Scientist: The target is single-stranded DNA-binding protein from Bartonella, which coats exposed DNA strands. The site spans a stretch of beta sheet, a neighbouring helix and nearby loops.

The target sequence is: MLNKVTLIGYLGADPEGKMMPSGAEIVNFQLATSQSYTDKETHQKIKKTEWHSVVIFNPQLAKIALQYLNKGSKIYLEGQLQTRKWQDKKGQDHSTTEIILPQYKSK

The starting design, an 88-residue minibinder, is: SEEELEKEFKKVLKEDVKELKEMVKKGEDDEKIAKEIRKILEKLRKILRKNNNEDESLDEFFRIILSRYGILMAKDSNVILVLFPESN

How do they meet?

Colleague: The binder's second strand and its flanking loops make backbone hydrogen bonds with target Lys74, Tyr76 and Glu78. Its second helix lies over target Ile8 and Tyr76, with salt bridges from binder Asp30 to target Lys74 and binder Arg45 to target Glu78. All structures and binding outcomes here are predictions, with no measurements behind them.

Scientist: What happens with the binder replacements L66A, I80V and F84L?

Colleague: Computed binding goes up, and this becomes the working design. The pose shifts. Binder Ile80, in the second strand, lies against target Ile56, Ile75 and Leu101, whereas Val80 takes over the backbone bond to target Glu78 from binder Val79, which now meets target Leu101 and Pro102. That suggests the strand slides by a residue. Binder Leu84 keeps the backbone bond to target Lys74 and adds packing there and on Ile75, while position 66 makes no lasting contact. No single replacement can take the credit.

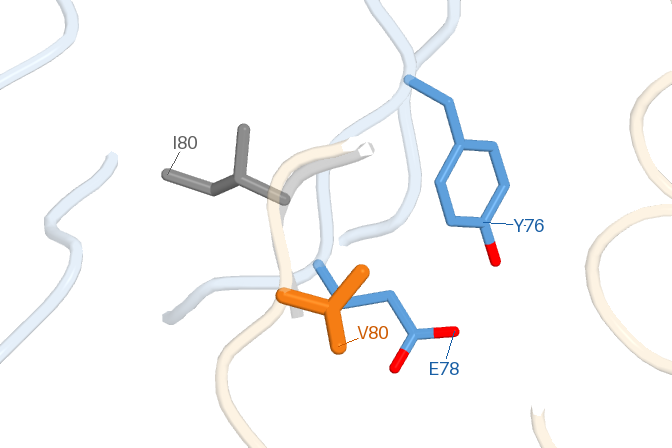
I80V near target Tyr76 and Glu78, with the old binder laid onto the new pose, the old side chain gray, the new one orange and target residues blue. The close-ups each come from a single predicted structure, whose polar contacts are dashed; a bond that most other predictions lack is treated as absent in the text.

Scientist: And L41F with S67F, in the second and third helices?

Colleague: The modelled interaction gets weaker, so neither stays. Binder Leu41 rests on target Tyr76, a contact Phe41 fails to hold. Binder Ser67 only grazes target Ile64, while Phe67 reaches target Tyr68. That new aromatic contact may not make up for disturbed packing over the sheet.

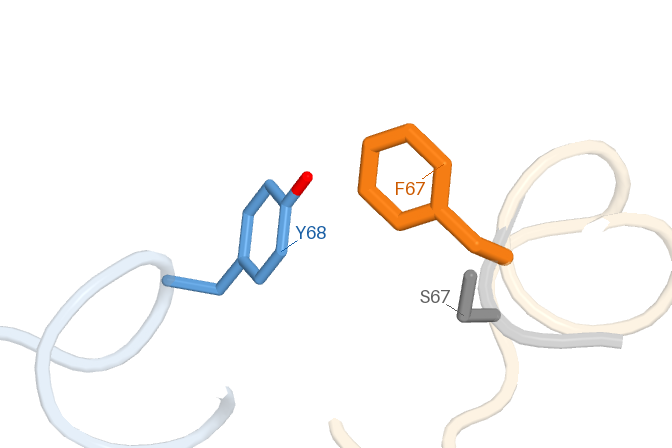
S67F beside target Tyr68, with the old binder laid onto the new pose.

Scientist: What about N78Q, in the loop before the second strand, with V80L?

Colleague: Computed binding is about level, and the working design stands. Binder position 78 remains peripheral. Leu80 keeps its backbone bond and reaches target Leu61 and Leu101, but the pose shifts and binder Val79 leaves target Leu101 and Pro102. It looks like an even trade of hydrophobic packing.

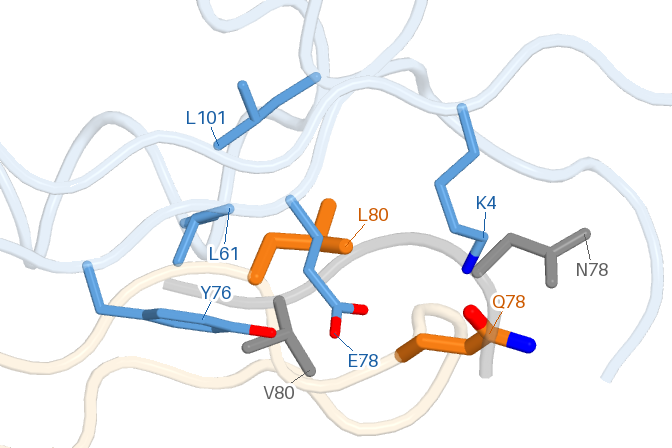
V80L and N78Q with target Lys4, Leu61, Tyr76, Glu78 and Leu101.

Scientist: How does L72N fare, in the first strand?

Colleague: It is predicted to strengthen binding greatly, and it joins the working design. Binder Leu72 touches target Leu61 and Ile64. Asn72 keeps only Ile64, which binder Leu83 now reaches as well. A polar residue is an unexpected fit beside this hydrophobic helix. Perhaps the smaller side chain lets Leu83 settle in, though the contacts hardly explain so large a gain.

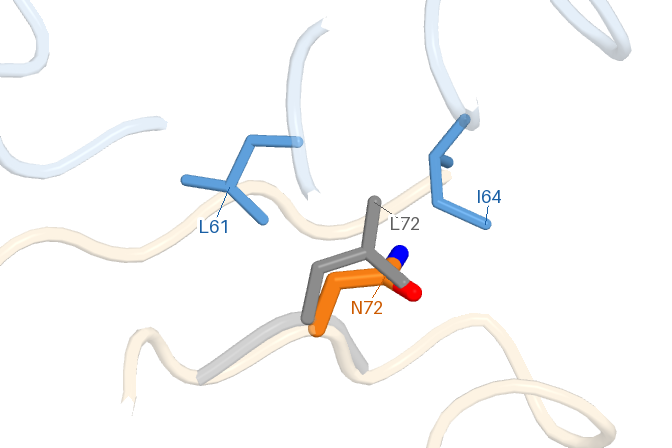
L72N beside target Leu61 and Ile64.

Scientist: What does E56Y do in the third helix?

Colleague: Predicted binding scarcely moves, so binder Glu56 stays. Neither side chain holds a contact with the target, which probably explains why exchanging a charge for a ring matters so little.

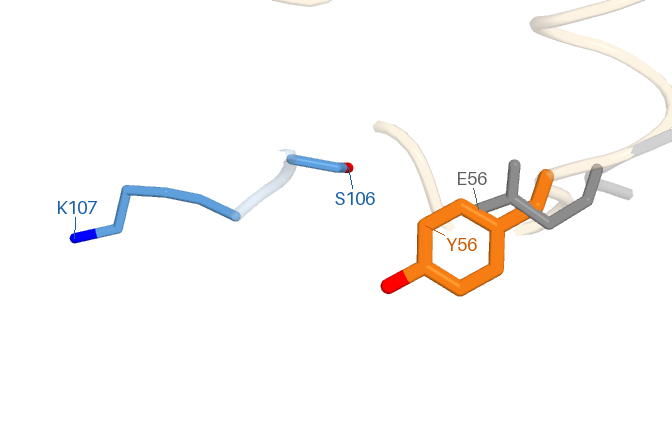
E56Y with target Ser106 and Lys107.

Scientist: Back in the loop, what about N78Y?

Colleague: That is expected to hurt binding and is set aside. Binder Asn78 and Tyr78 both merely brush target Glu78. The ring gains no packing, but the contacts do not show why it costs anything.

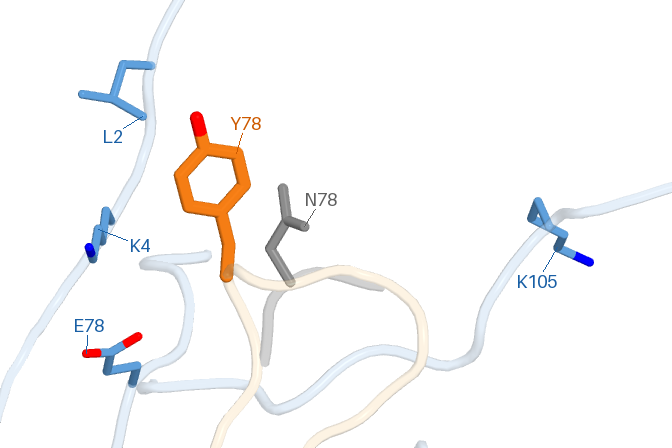
N78Y with target Leu2, Lys4, Glu78 and Lys105.

Scientist: Suppose the second strand takes V80I and V82I.

Colleague: Computed binding goes down, and both valines remain. The backbone bonds to target Glu78 and Tyr76 survive, and binder Ile80 adds contact with that tyrosine, but binder Leu83 comes away from target Ile64. Isoleucine suits strands much as valine does, so the trouble may be extra bulk changing how the strand sits.

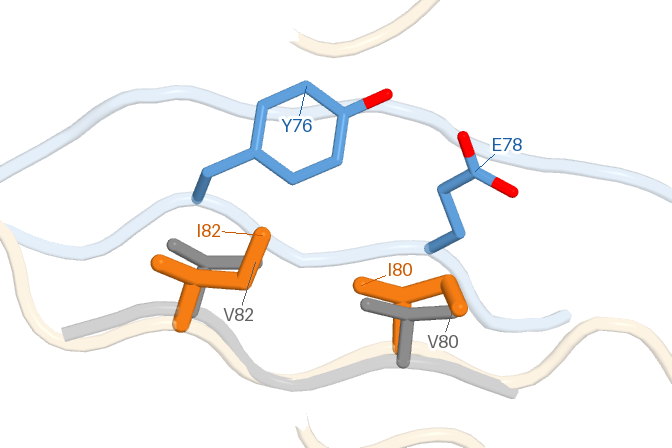
V80I and V82I against target Tyr76 and Glu78.

Scientist: And I37F, in the second helix?

Colleague: It scores below the working design in predicted binding, so binder Ile37 stays. Either side chain lies on target Tyr76, but with the ring, binder Leu81 loses target Ile75, and binder Leu83 loses target Ile64 and Tyr68. Although binder Leu84 picks up the same Tyr76, the larger residue seems to lever the strand out of its hydrophobic seat.

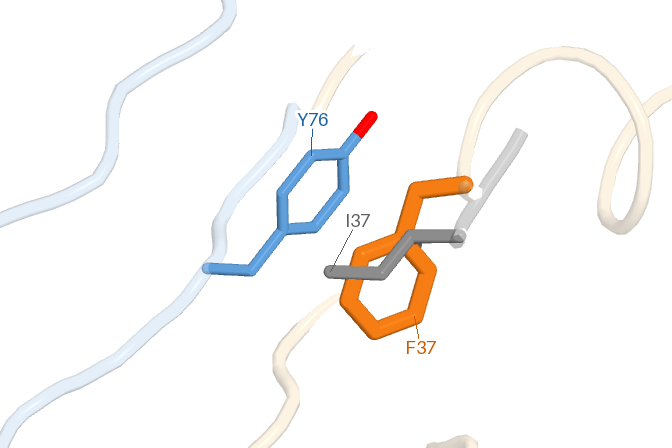
I37F against target Tyr76.

Scientist: What comes of combining R38Q, D76S and V79A?

Colleague: The modelled interaction gets much weaker, and the design is dropped. In the second helix, binder Gln38 gains a hydrogen bond to target Tyr76, which Arg38 only skims. In the binder's loop, Ser76 gives up aspartate's packing on target Tyr104, and Ala79 keeps target Leu101 but not Glu78 or Pro102. Binder Arg45 also loses its salt bridge, and binder Asn72 and Leu83 leave target Ile64. These scattered losses cannot be pinned on one replacement.

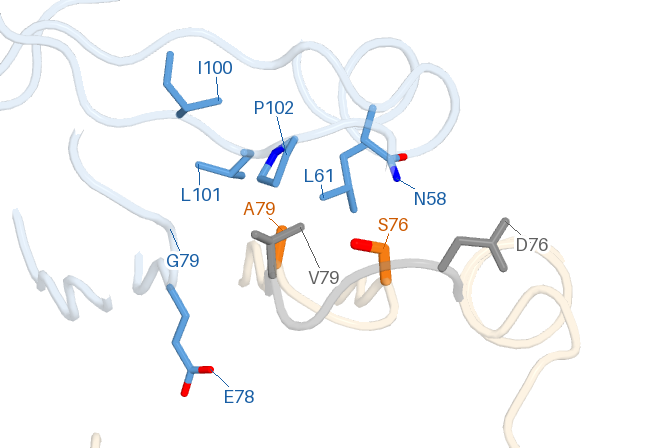
V79A and D76S among target residues including Asn58, Leu61, Glu78, Leu101 and Pro102.

Scientist: How about S77F in the loop and L83E in the second strand?

Colleague: The pair is predicted to weaken binding and is not kept. Binder Leu83 nestles against target Ile64, Tyr68 and Leu69, which Glu83 hardly reaches. A charged carboxylate probably suits that greasy patch poorly. Binder Phe77 also loses serine's light touch on target Pro102, so either could contribute.

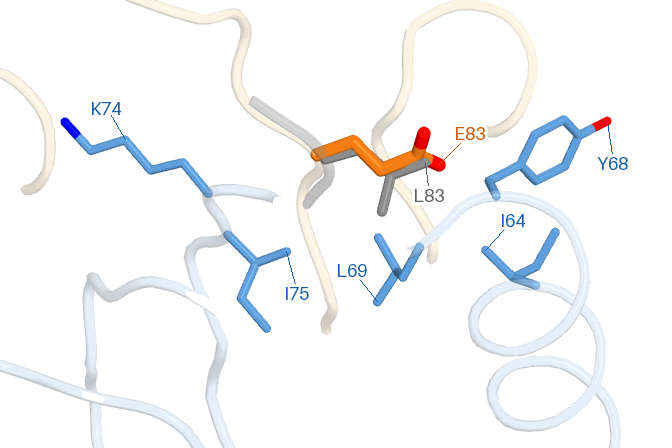
L83E with target Ile64, Tyr68, Leu69, Lys74 and Ile75.

Scientist: What if S67I, N72F and L83Y come together?

Colleague: Computed binding falls steeply, leaving the working design as it is. Binder Ile67 and Phe72 both cover target Ile64 and Tyr68, extending their predecessors' contacts. Binder Tyr83, however, leaves those residues and lies on target Leu69 and Ser73. The enlarged side chains may be competing for the same stretch of helix.

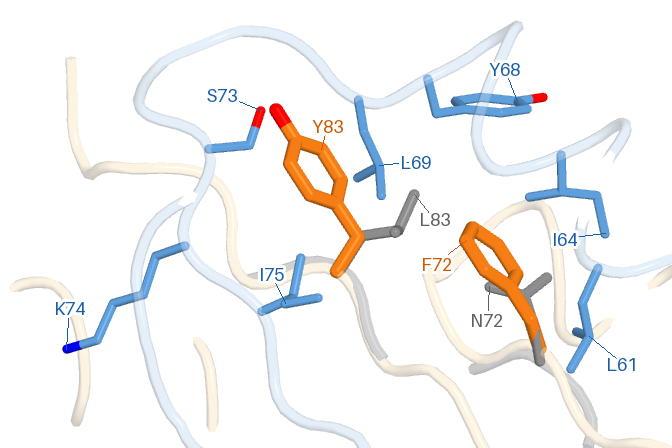
L83Y and N72F near target residues including Ile64, Tyr68, Leu69 and Ser73.

Scientist: What does N78D do alone?

Colleague: The modelled interaction is essentially unchanged, and this design is not adopted. Binder Asp78, like the similarly sized asparagine, only grazes target Glu78, and its charge finds no salt bridge.

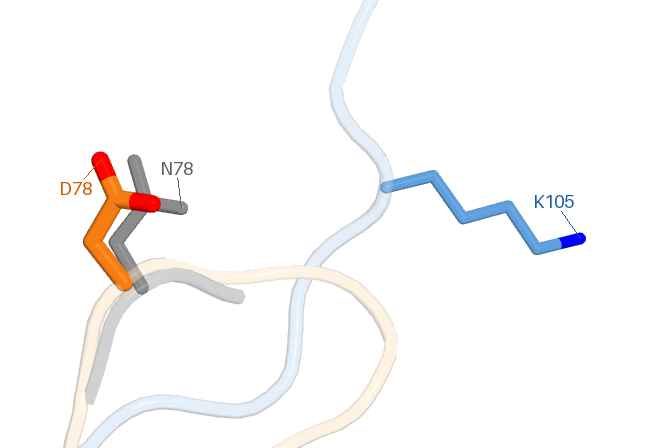
N78D near target Lys105.

Scientist: And N78D alongside S77G and L83I?

Colleague: Together they are expected to hurt binding, so the working design stands. Binder Gly77 loses the faint contact with target Pro102. Binder Ile83 keeps target Tyr68 and Leu69 but loses Ile64, and binder Asn72 moves from target Ile64 to Tyr68. Since N78D alone is neutral, suspicion falls on glycine's flexibility or isoleucine's branching close to the backbone.

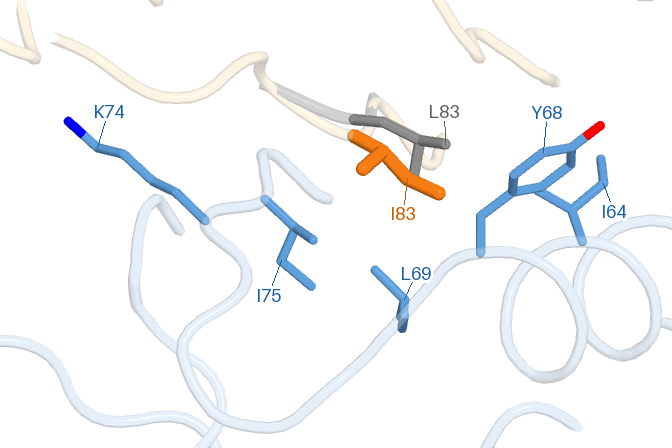
L83I with target Ile64, Tyr68, Leu69, Lys74 and Ile75.

Scientist: What about N78D with V79A?

Colleague: The modelled interaction gets stronger, and both enter the working design. Binder Ala79 keeps target Leu101 while giving up valine's contacts with target Glu78 and Pro102. Binder Ser77 now settles onto that proline, and Asp78 lightly touches target Lys105. Given the neutral result for N78D, alanine appears to make the difference here, perhaps by letting the loop draw closer. Its earlier showing with R38Q and D76S suggests that the surrounding residues matter.

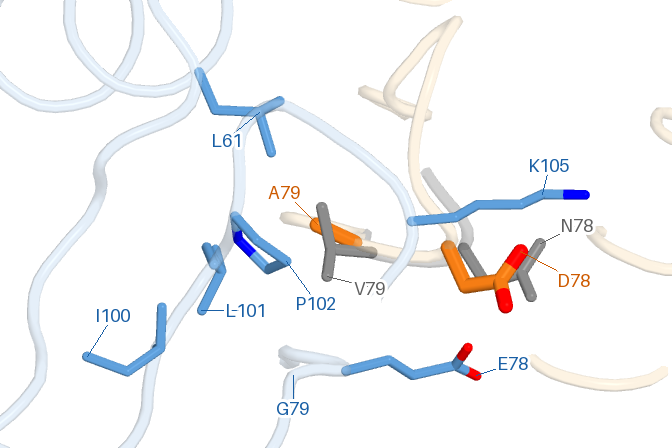
V79A and N78D near target residues including Glu78, Leu101, Pro102 and Lys105.

Scientist: How does I33V fare, in the second helix?

Colleague: Computed binding holds roughly steady, and binder Ile33 is retained. Both side chains rest on target Ile8, so isoleucine's extra carbon seems dispensable.

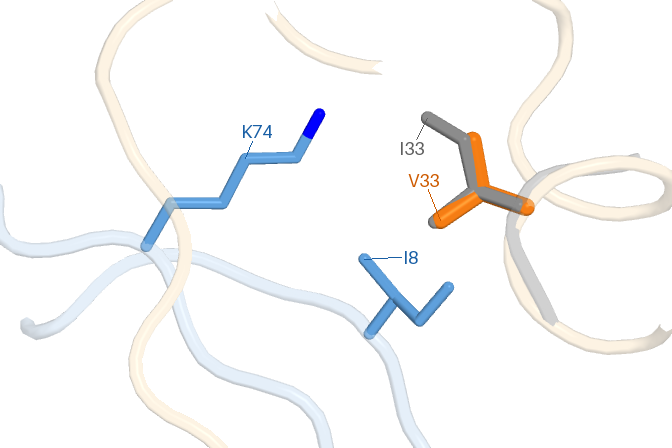
I33V beside target Ile8 and Lys74.

Scientist: What happens with D30K, A79Y and L84K?

Colleague: They are predicted to weaken binding severely, and none is kept. No reliable pose emerges, so only the old contacts offer clues. Binder Asp30 pairs with target Lys74, and binder Leu84 lies against target Lys74 and Ile75, so lysines there could bring repulsion. Tyrosine might also crowd alanine's place by target Leu101.

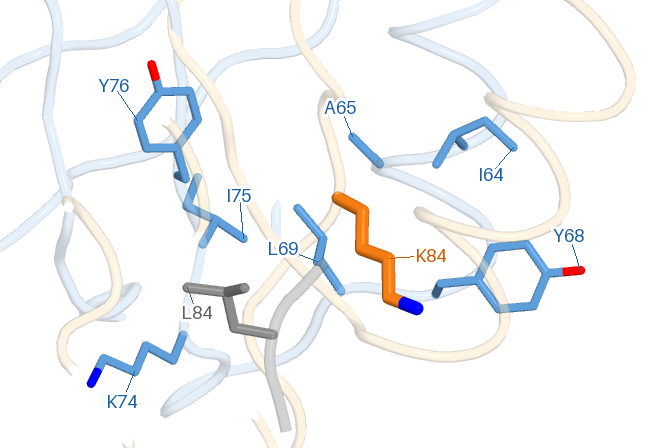
L84K, with the variant laid onto the earlier design's pose, near target residues including Lys74, Ile75 and Tyr76.

Scientist: And the loop replacements D76S, S77G and L84F?

Colleague: In predicted binding, that scores far below the working design and is discarded. Binder Asp76 lies on target Tyr104 and makes a backbone bond with target Lys105, whereas Ser76 bonds to target Asn58 instead. Binder Ser77 hydrogen-bonds to the backbone of target Pro102 and packs there and on Tyr104, all of which glycine loses. Binder Phe84 keeps its backbone bond but trades target Ile75 for Tyr76. An unmoored loop is a plausible cause, though not an isolated one.

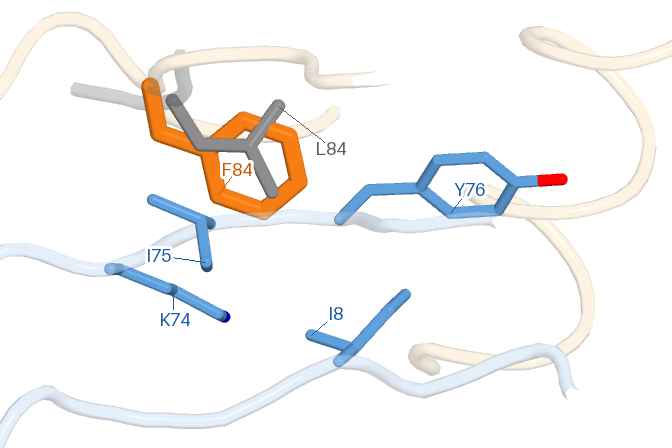
L84F with target Ile8, Lys74, Ile75 and Tyr76.

Scientist: What about A79L by itself?

Colleague: Computed binding goes down, so alanine stays. Binder Leu79 reaches beyond target Leu101 to Asn58, Pro102 and Tyr104. Meanwhile, binder Asp76 loses target Tyr104 and Lys105, and binder Ser77 loses its hydrogen bond. The larger side chain apparently gains its contacts at its neighbours' expense.

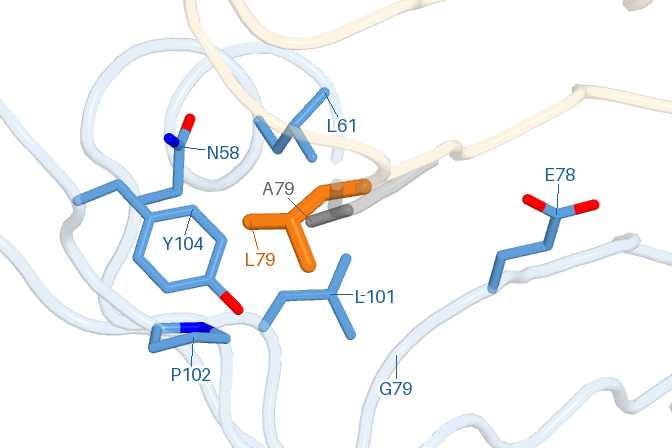
A79L among target residues including Asn58, Leu101, Pro102 and Tyr104.

Scientist: Which design comes out best overall?

Colleague: The one carrying L66A, L72N, N78D, V79A, I80V and F84L. Its predicted binding is far stronger than the starting design's, and its interface is modelled with confidence.

Its sequence is: SEEELEKEFKKVLKEDVKELKEMVKKGEDDEKIAKEIRKILEKLRKILRKNNNEDESLDEFFRIIASRYGINMAKDSDAVLVLLPESN

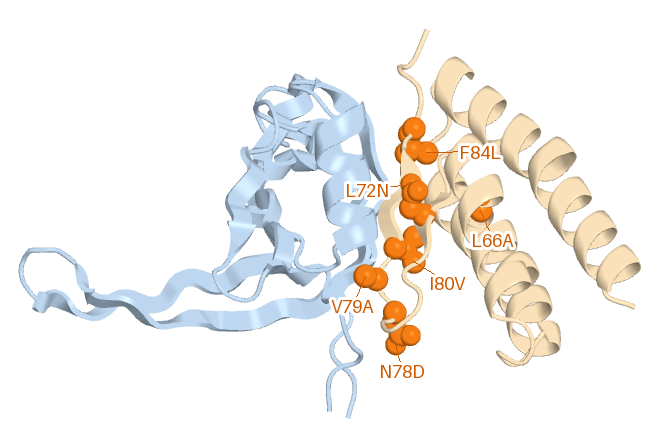
The whole final complex, with the target pale blue, the binder pale orange and side chains that differ from the start as orange spheres.

Scientist: So what does this target want from a binder?

Colleague: The predictions favor backbone pairing along target Lys74, Tyr76 and Glu78, supplied by binder Leu84, Val82 and Val80. Between these, binder Leu81 meets target Ile75, and binder Leu83 fits target Ile64, Tyr68 and Leu69, with asparagine preferred over leucine at nearby binder position 72. Over the sheet, the favored design has aliphatic residues at binder positions 33 and 37, covering target Ile8 and Tyr76, and keeps binder Asp30 and Arg45 opposite target Lys74 and Glu78. In the loop, a small Ala79 accompanies binder Asp76 and Ser77, which hold target Pro102, Tyr104 and Lys105.

The predictions argue against phenylalanine at binder position 37, tyrosine at 78, leucine at 79 and paired isoleucines at 80 and 82. Less certainly, because those replacements come in mixed groups, they discourage replacing binder Leu83, Asp76 or Ser77, or placing positive charge near target Lys74. Above all, they favor side chains compact enough to leave the strand's packing and the loop's hydrogen bonds intact.